Target, glucose-6-phosphate isomerase from the TACK group (possibly one domain of it): MWSIIESEKIPFSSYPKGVSSIKRILEQKTVGSRRFTGFGLLEIPPGGIFPQHTHPDREEIYYVLSGSGTIMIEDKEMEAKEGLTIYVPGEFPHGMRNQTDKPLIVLFVHALV

Starting antibody Fv: VH: QVQLVQSGAEVKKPGASVKVSCRASGYTSTASLRHWVRQAPGQGLEWMGWSDIYSGSTNYTQKFQGRVTLTTDTSINTAYMELSRLRPDDTAVYYCARILSRILDPDENVPWGQGTLVTVSS VL: QSVLTQPPSASGSPGQSVTISCTGTSNDVRILDYISWYQHHPGKAPKLMIYEVSKRLSGVPDRFSGSKSGNTASLTVSGLQAEDEADYYCNSLLRSGNRVFGGGTKLTVL

A model of the two together, with the target as the first chain:
């Protein structure tokens, strides 16, 4: 069934490992999604790290909403800046770090492959 | 010259531990992952895992779960592989390496360390 | 058990062509999309030759070529030279995020 979700009513929680927090706005089982496993916001504070990791059987999209930092995919480092869109199949190691003095805010989507 | 430089050969007894270092110099000092691969005598290449030099995150095969510890010292751009409870079949040349699936510049340097022979004998 | 299967050996005379296969044995449909090929001379570190199935790094002679068809990737060495005698490994990235090497192929130049 369709859903309307008010993101501002969902709190951030600490992400395991590293220094970042996550707001899980949509979860597959909460809304009964067939393919989307998650949709939400990642916040990486100044000096924070979203550690490199992999996701079996999923693929991900990230969109930088505000701030800047560094994206790591495999062994490649690239600047994260507002409006950047990143597609990554889950088998590739990927993460982010924020070496700036402002929060890095990133929208994420992940889906079953 | 850009290199991955490993620590020297080691001779160990069964049950001991070994710690191999891998220091990067030049442009590879900005690369975040260090892969570890070994080759036992007469055998093929065997991937062990990687560590992220910045966060300390690791990924390694289940075969080495509980025996391998991958660590990093970001200040000297060095990754370490420690293998515990050594057995004679752990005798191998251990390599650290840069391993990529996608390369955007065909001039990309994708070095391997020179290899570290670890001999485990009773 | 390796999910990438290579013949244990291959041989050819100088100037001939030889093809080394790397066959996927898992249901990971992307395993052949990420194939790379390494050359390994005894006493030296492995050297990346081919990435993304068919792309050569700078400095790799164009007589080395990669391809795939169906569930098999192939490395072809044309104009075979004595220095091409080495072990050759395919490598890929599994859906689990783990890397895997094929078992290796010893290429002998006759």
């Amino acid at each position: 069934m369709w859903s309307i979700i008010e993101s501002e009513k969902i709190p951030f929680s600490s992400y395991p490992k590293g220094v970042s927090s996550i707001k899980r706005i949509l979860e597959q089982k909460t809304v009964g999604s067939r393919r989307f496993t998650g949709f939400g916001l990642l916040e990486i504070p100044p000096g924070g790290i979203f550690p490199q990791h992999t996701h079996p059987d999923r693929e991900e999209i990230y969109y930088v909403l505000s701030g800047s930092g560094t994206i790591m995919i495999e062994d490649k480092e690239m600047e994260a800046k507002e409006g950047l869109t990143i597609y990554v199949p889950g088998e590739f190691p990927h993460g982010m770090r924020n070496q700036t003095d402002k929060p890095l805010i990133v929208l994420f989507v992940h889906a079953l492959v | 010259q850009v290199q991955l430089v490993q620590s020297g050969a080691e001779v160990k007894k069964p049950g001991a531990s070994v710690k191999v270092s891998c220091r990067a110099s030049g442009y590879t000092s900005t690369a975040s992952l260090r892969h570890w691969v070994r080759q036992a005598p007469g055998q093929g290449l065997e991937w062990m895992g990687w560590s992220d030099i910045y966060s300390g995150s690791t990924n390694y095969t289940q075969k080495f779960q509980g025996r391998v510890t991958l660590t990093t010292d970001t200040s000297i751009n060095t990754a370490y592989m420690e293998l515990s409870r050594l057995r004679p079949d752990d005798t191998a040349v251990y390599y650290c390496a840069r391993i990529l699936s996608r390369i955007l510049d065909p001039d990309e340097n994708v070095p391997w360390g020179q290899g570290t022979l670890v001999t485990v004998s009773s | 058990q390796s999910v990438l299967t290579q013949p244990p050996s291959a041989s050819g005379s100088p100037g001939q062509s030889v093809t080394i296969s790397c066959t996927g044995t898992s249901n990971d449909v992307r395993i052949l999309d990420y194939i790379s090929w390494y050359q390994h001379h005894p006493g030296k570190a492995p050297k990346l030759m081919i990435y993304e199935v068919s792309k050569r790094l700078s400095g790799v002679p164009d007589r080395f070529s990669g391809s795939k068809s169906g569930n098999t990737a192939s490395l072809t060495v044309s104009g075979l030279q004595a220095e091409d005698e080495a072990d050759y490994y395919c490598n890929s990235l599994l859906r689990s995020g783990n890397r895997v090497f094929g078992g290796g192929t010893k290429l002998t130049v006759l």

The site centers on acidic target loop residues (Asp57, Glu74, Asp75, Glu91), alongside Gln52, Phe92 and Pro93. Numbering is sequential along each chain, not by an antibody scheme. All structures and outcomes are computed rather than measured. Each trial is compared with the parent sequence, the best design up to that point.

## Trial 1

In silico, affinity with heavy-chain p.Tyr54Asn and p.Arg102Met plus light-chain p.Tyr34Phe and p.Arg99Thr declines sharply. Light-chain Phe34 lacks the hydroxyl that bonds to target Glu91, and Thr99 gives up the salt bridge to target Glu74. Heavy-chain Asn54 no longer reaches target Arg97, although Met102 gains contact with target Phe92. The lost polar partners may explain the decline, but no mutation is isolated.

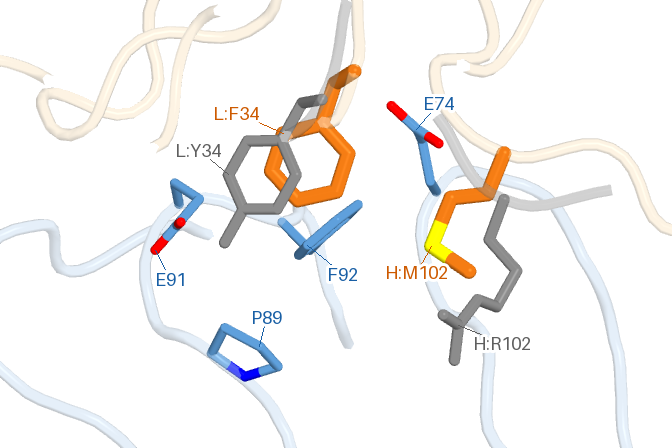
Light-chain p.Tyr34Phe and heavy-chain p.Arg102Met near target Glu74, Glu91 and Phe92, with old side chains gray, new ones orange and target residues blue. These views use one predicted model apiece and draw its polar contacts as dashes; the discussion ignores those that don't recur across predictions.

## Trial 2

The variant with heavy-chain p.Ser101Asp and light-chain p.Leu94Val underperforms the parent sequence in predicted binding. In CDR-H3, Asp101 replaces a side-chain hydrogen bond to target Glu74 with a nearby like charge, suggesting repulsion. Heavy-chain Arg102 and light-chain Arg99 also lose their bonds to that glutamate. Light-chain position 94 remains peripheral.

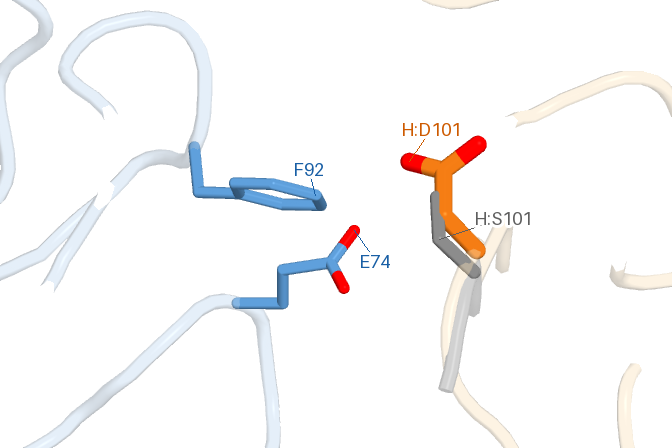
Heavy-chain p.Ser101Asp with target Glu74 and Phe92.

## Trial 3

The modelled effect of light-chain p.Leu93Arg on binding is detrimental. The arginine, in CDR-L3, keeps leucine's contacts with target Glu91 and Phe92, adding a salt bridge to Glu74 and a hydrogen bond to the Glu91 backbone. These gains do not explain the result; the cost of burying a charge might.

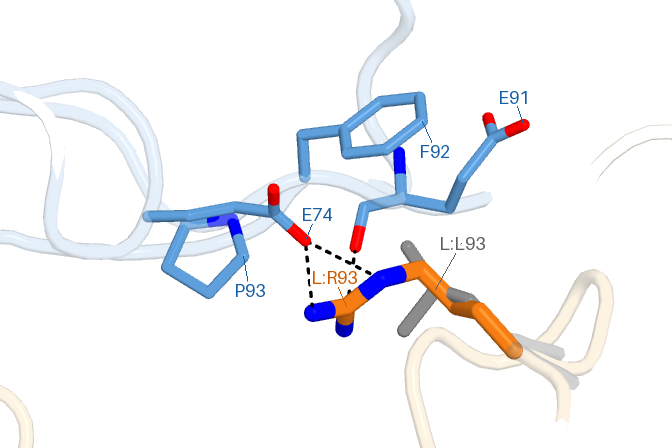
Light-chain p.Leu93Arg with target Glu74, Glu91 and Phe92.

## Trial 4

Binding is computed for heavy-chain p.Ala31Gly, p.Asp52Ser, p.Tyr54Lys and p.Asn109Gln, which together neither help nor hurt. In CDR-H2, Ser52 gains a hydrogen bond to target Gln52, while Lys54 pairs with target Glu77 but lies near the like-charged Arg97. Light-chain Arg30 loses its salt bridge to target Glu91, so gains and losses may cancel. Heavy-chain positions 31 and 109 make little or no contact.

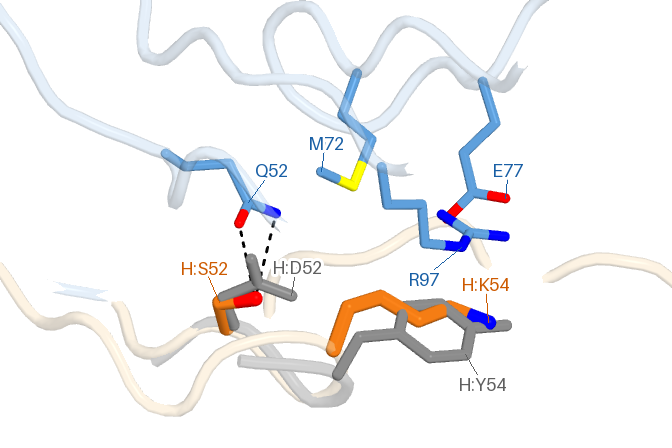
Heavy-chain p.Tyr54Lys and p.Asp52Ser with target Gln52, Glu77 and Arg97.

## Trial 5

In silico, the heavy-chain p.Leu33Arg variant's affinity falls far below that of the parent sequence. Leu33, in CDR-H1, nestles against target Gln52, Glu74 and Pro93 and bonds to Asp75 through its backbone. The variant cannot be placed reliably on the target, suggesting that a long, charged side chain suits this spot poorly despite the nearby acids.

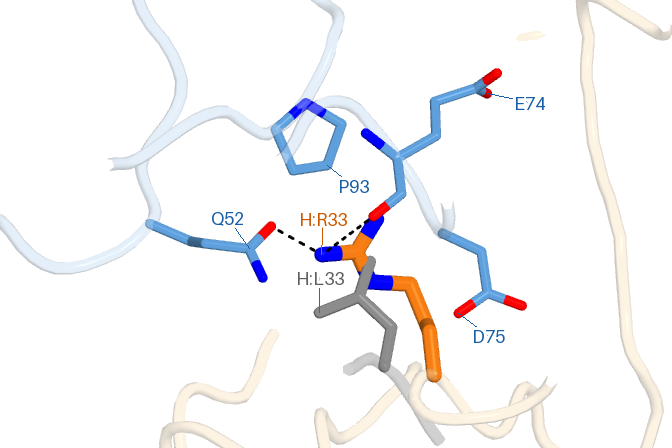
Heavy-chain p.Leu33Arg with target Gln52, Glu74, Asp75 and Pro93.

## Trial 6

The heavy-chain p.Ala31Phe, p.Leu33Ser, p.Ser55Asn and p.Arg102Leu variant greatly underperforms in predicted binding. No dependable complex emerges, so its contacts are unknown. Serine removes most of Leu33's nonpolar bulk, a plausible cause, although the other three mutations may contribute.

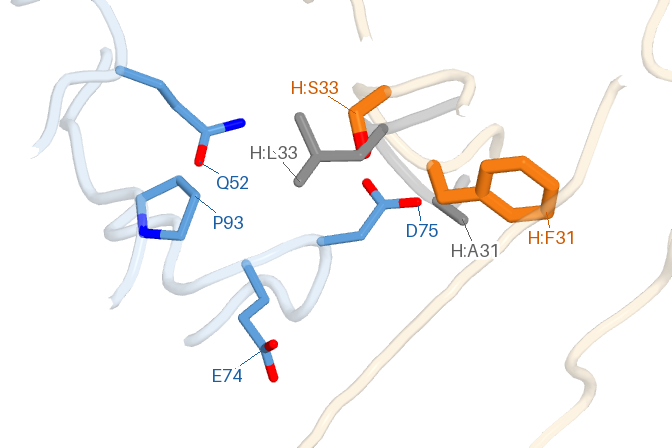
Heavy-chain p.Leu33Ser and p.Ala31Phe with target Gln52, Asp75 and Pro93.

## Trial 7

The predicted effect of heavy-chain p.Ser32Tyr is roughly neutral. Tyrosine loses serine's hydrogen bond to target Gln52 but keeps the backbone bond to Asp75. Heavy-chain Leu33 gains contact with that aspartate as Arg98 and Leu100 pack less against it. The backbone may matter more here than the side chain.

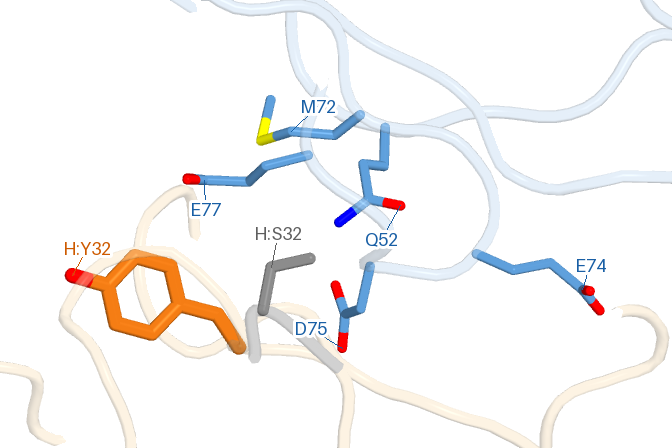
Heavy-chain p.Ser32Tyr with target Gln52 and Asp75.

## Trial 8

Binding is modelled for heavy-chain p.Tyr54Arg, p.Ser57His and p.Ser101Arg with light-chain p.Ser96Thr, which together hurt it severely. The variant's position on the target is uncertain. Heavy-chain Arg101 may crowd the space serine occupies by target Glu74 and Phe92, but the cause is unresolved.

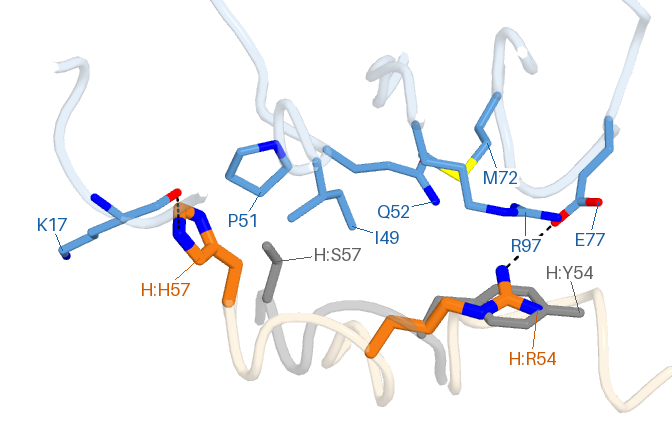
Heavy-chain p.Tyr54Arg and p.Ser57His with target Pro51, Gln52 and Arg97.

## Trial 9

In silico, affinity with heavy-chain p.Ala31Ser, p.Tyr54His and p.Ser101Asp plus light-chain p.Tyr34Trp declines. Heavy-chain Ser31 and His54 gain hydrogen bonds to target Asp75 and Arg97, respectively. However, Asp101 again faces target Glu74, whose salt bridge to light-chain Arg99 disappears, and light-chain Trp34 loses contact with target Glu91. These costs appear to outweigh the new bonds.

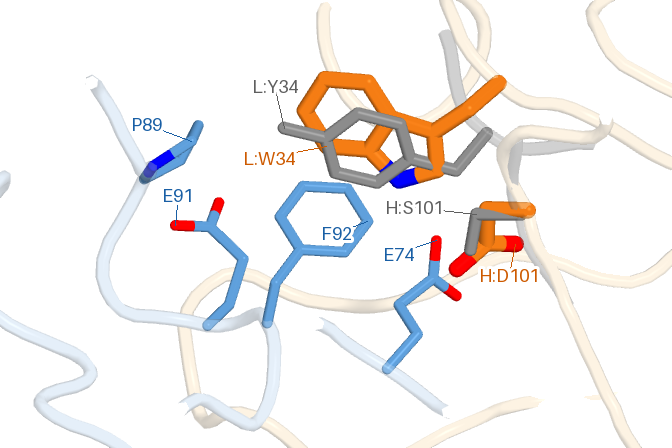
Heavy-chain p.Ser101Asp and light-chain p.Tyr34Trp with target Glu74, Glu91 and Phe92.

## Trial 10

The variant with heavy-chain p.Leu104Asp and light-chain p.Val29Lys outperforms the parent sequence in predicted binding and replaces it. Neither original residue steadily contacts the target. Heavy-chain Asp104 now grazes target Lys76, light-chain Lys29 has no steady partner, and heavy-chain Arg102 loses its backbone bond to target Glu74. Longer-range charge attraction may help, but the contacts explain little.

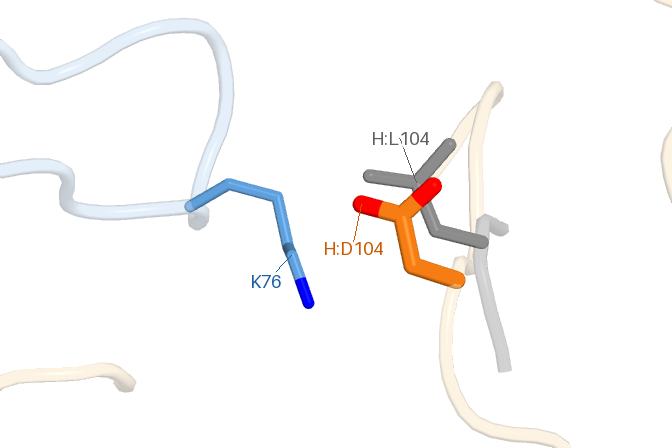
Heavy-chain p.Leu104Asp with target Lys76.

## Trial 11

The computed effect of heavy-chain p.Ser57Asn on binding is about neutral. Asparagine preserves the hydrogen bond that serine now makes to the target Gln52 backbone and adds contacts with Lys17 and Pro51, while heavy-chain Arg98 packs less against target Asp75. Either small polar residue seems adequate, and serine stays.

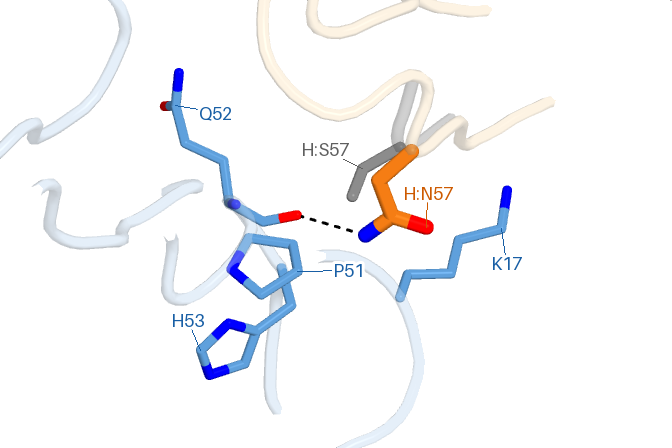
Heavy-chain p.Ser57Asn with target Lys17, Pro51 and Gln52.

## Trial 12

Binding is predicted for heavy-chain p.Asp52Ala, p.Ser101Ala and p.Asp105Glu with light-chain p.Leu94Pro, which together help it and are carried forward. Heavy-chain Ala52 still touches target Gln52, which gains a hydrogen bond from Ser55 but loses contact with Leu33. Heavy-chain Ala101 retains its backbone bond to target Glu74 and its contact with Phe92, so the serine hydroxyl appears dispensable. Heavy-chain Leu100 and Arg102 also engage that glutamate. The other two mutations make little or no contact, and none of the four can be credited alone.

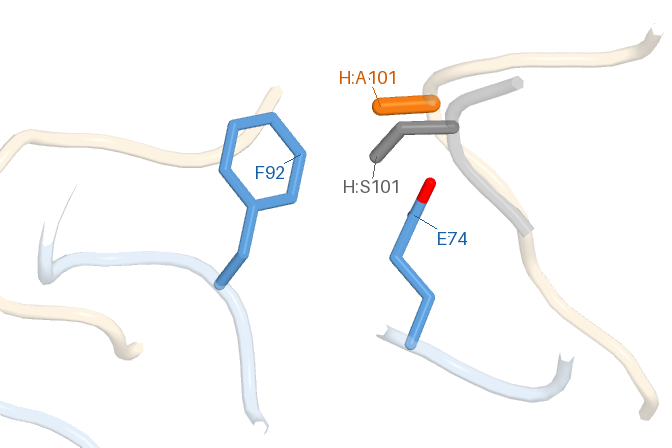
Heavy-chain p.Ser101Ala with target Glu74 and Phe92.

## Trial 13

In silico, affinity with heavy-chain p.Ser57Leu and p.Leu100Asp plus light-chain p.Arg30Met and p.Tyr34Leu drops steeply. No reliable binding mode is found. The light-chain mutations remove groups that bond to target Glu59, Tyr87 and Glu91. Heavy-chain Leu57 lacks the hydroxyl serine offers target Gln52, and Asp100 would bring negative charge toward target Glu74 and Asp75. Any of these could contribute.

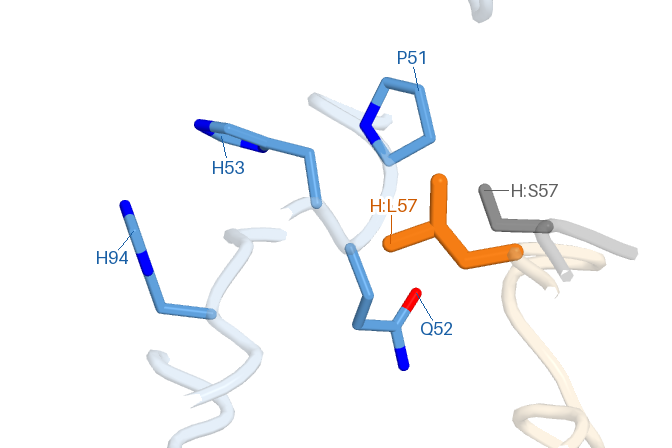
Heavy-chain p.Ser57Leu, with the variant laid onto the parent's pose, near target Pro51, Gln52 and His53.

## Trial 14

The heavy-chain p.Leu33Phe and p.Tyr54Thr variant parallels the parent sequence in predicted binding and is not retained. Phe33 covers target Glu74, Asp75 and Pro93 as leucine does, also reaching Gln52, but loses the backbone bond to Asp75. Thr54 gives up contact with target Arg97, and light-chain Arg99 loses its salt bridge to target Glu74. Heavy-chain position 33 thus seems to accept another large hydrophobic residue.

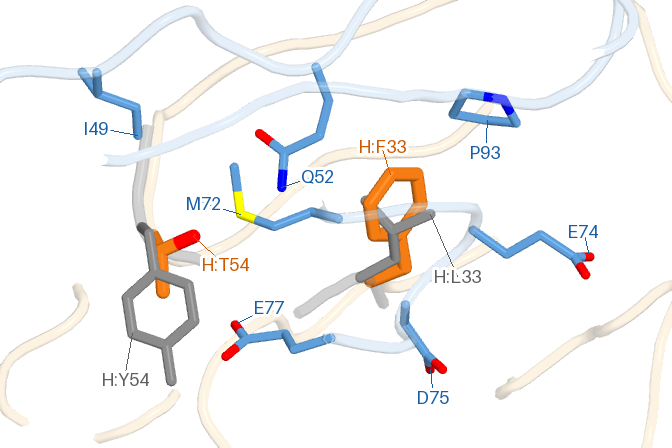
Heavy-chain p.Leu33Phe and p.Tyr54Thr with target Gln52, Glu74, Asp75 and Pro93.

## Trial 15

The predicted effect of heavy-chain p.Ser55Tyr is favorable, and the mutation is kept. Serine touches target Pro51 and bonds to Gln52. Tyrosine trades that bond for one to the target Gly18 backbone, spreading across Lys17, Gly18 and Pro51. Neighboring heavy-chain Tyr54 gains contacts with target Ile49 and Met72 and a hydrogen bond to Glu77. The broader CDR-H2 footprint probably accounts for the gain.

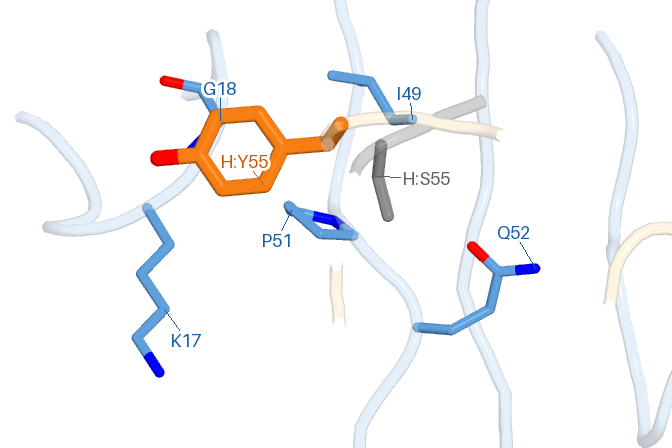
Heavy-chain p.Ser55Tyr with target Lys17, Gly18 and Pro51.

## Final design and target preferences

The best design overall combines the mutations of trials 10, 12 and 15 and is predicted to bind far better than the starting Fv: VH: QVQLVQSGAEVKKPGASVKVSCRASGYTSTASLRHWVRQAPGQGLEWMGWSAIYYGSTNYTQKFQGRVTLTTDTSINTAYMELSRLRPDDTAVYYCARILARIDEPDENVPWGQGTLVTVSS VL: QSVLTQPPSASGSPGQSVTISCTGTSNDKRILDYISWYQHHPGKAPKLMIYEVSKRLSGVPDRFSGSKSGNTASLTVSGLQAEDEADYYCNSLPRSGNRVFGGGTKLTVL

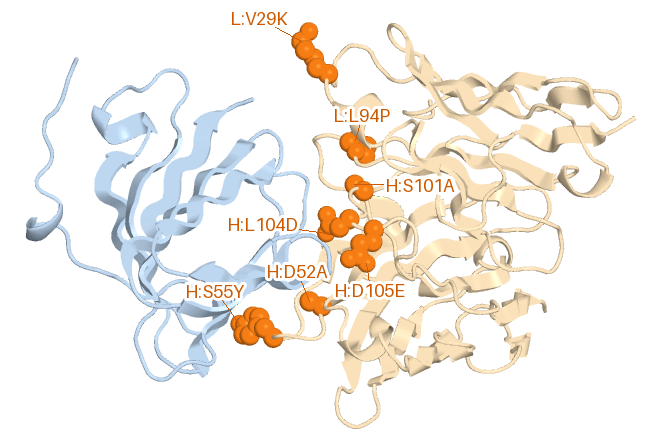
The final complex, with the target pale blue, the binder pale orange and side chains that differ from the start as orange spheres.

The predictions favor a large hydrophobic residue at heavy-chain 33, against target Pro93, and a small neutral one at heavy-chain 101, beside target Glu74. In CDR-H2, they favor tyrosine at 55 and accept serine or asparagine at 57. Heavy-chain Trp50 and Tyr54 extend the packing, although position 54 tolerates some substitutions.

Complementary charges surround these contacts. In the final model, light-chain Arg30, Arg95 and Arg99 pair with target Glu59, Asp57 and Glu74, respectively. Heavy-chain Arg98 pairs with target Asp75, and heavy-chain Asp104 and Glu108 with target Lys76. Light-chain Tyr34 and Leu93 cover target Glu91 and Phe92; every variant replacing that tyrosine fares worse, though always with other mutations.

The predictions disfavor arginine at heavy-chain 33 or light-chain 93 and, less conclusively, either charge at heavy-chain 101. Even on this acidic surface, positive charge appears to be a poor substitute for hydrophobic packing.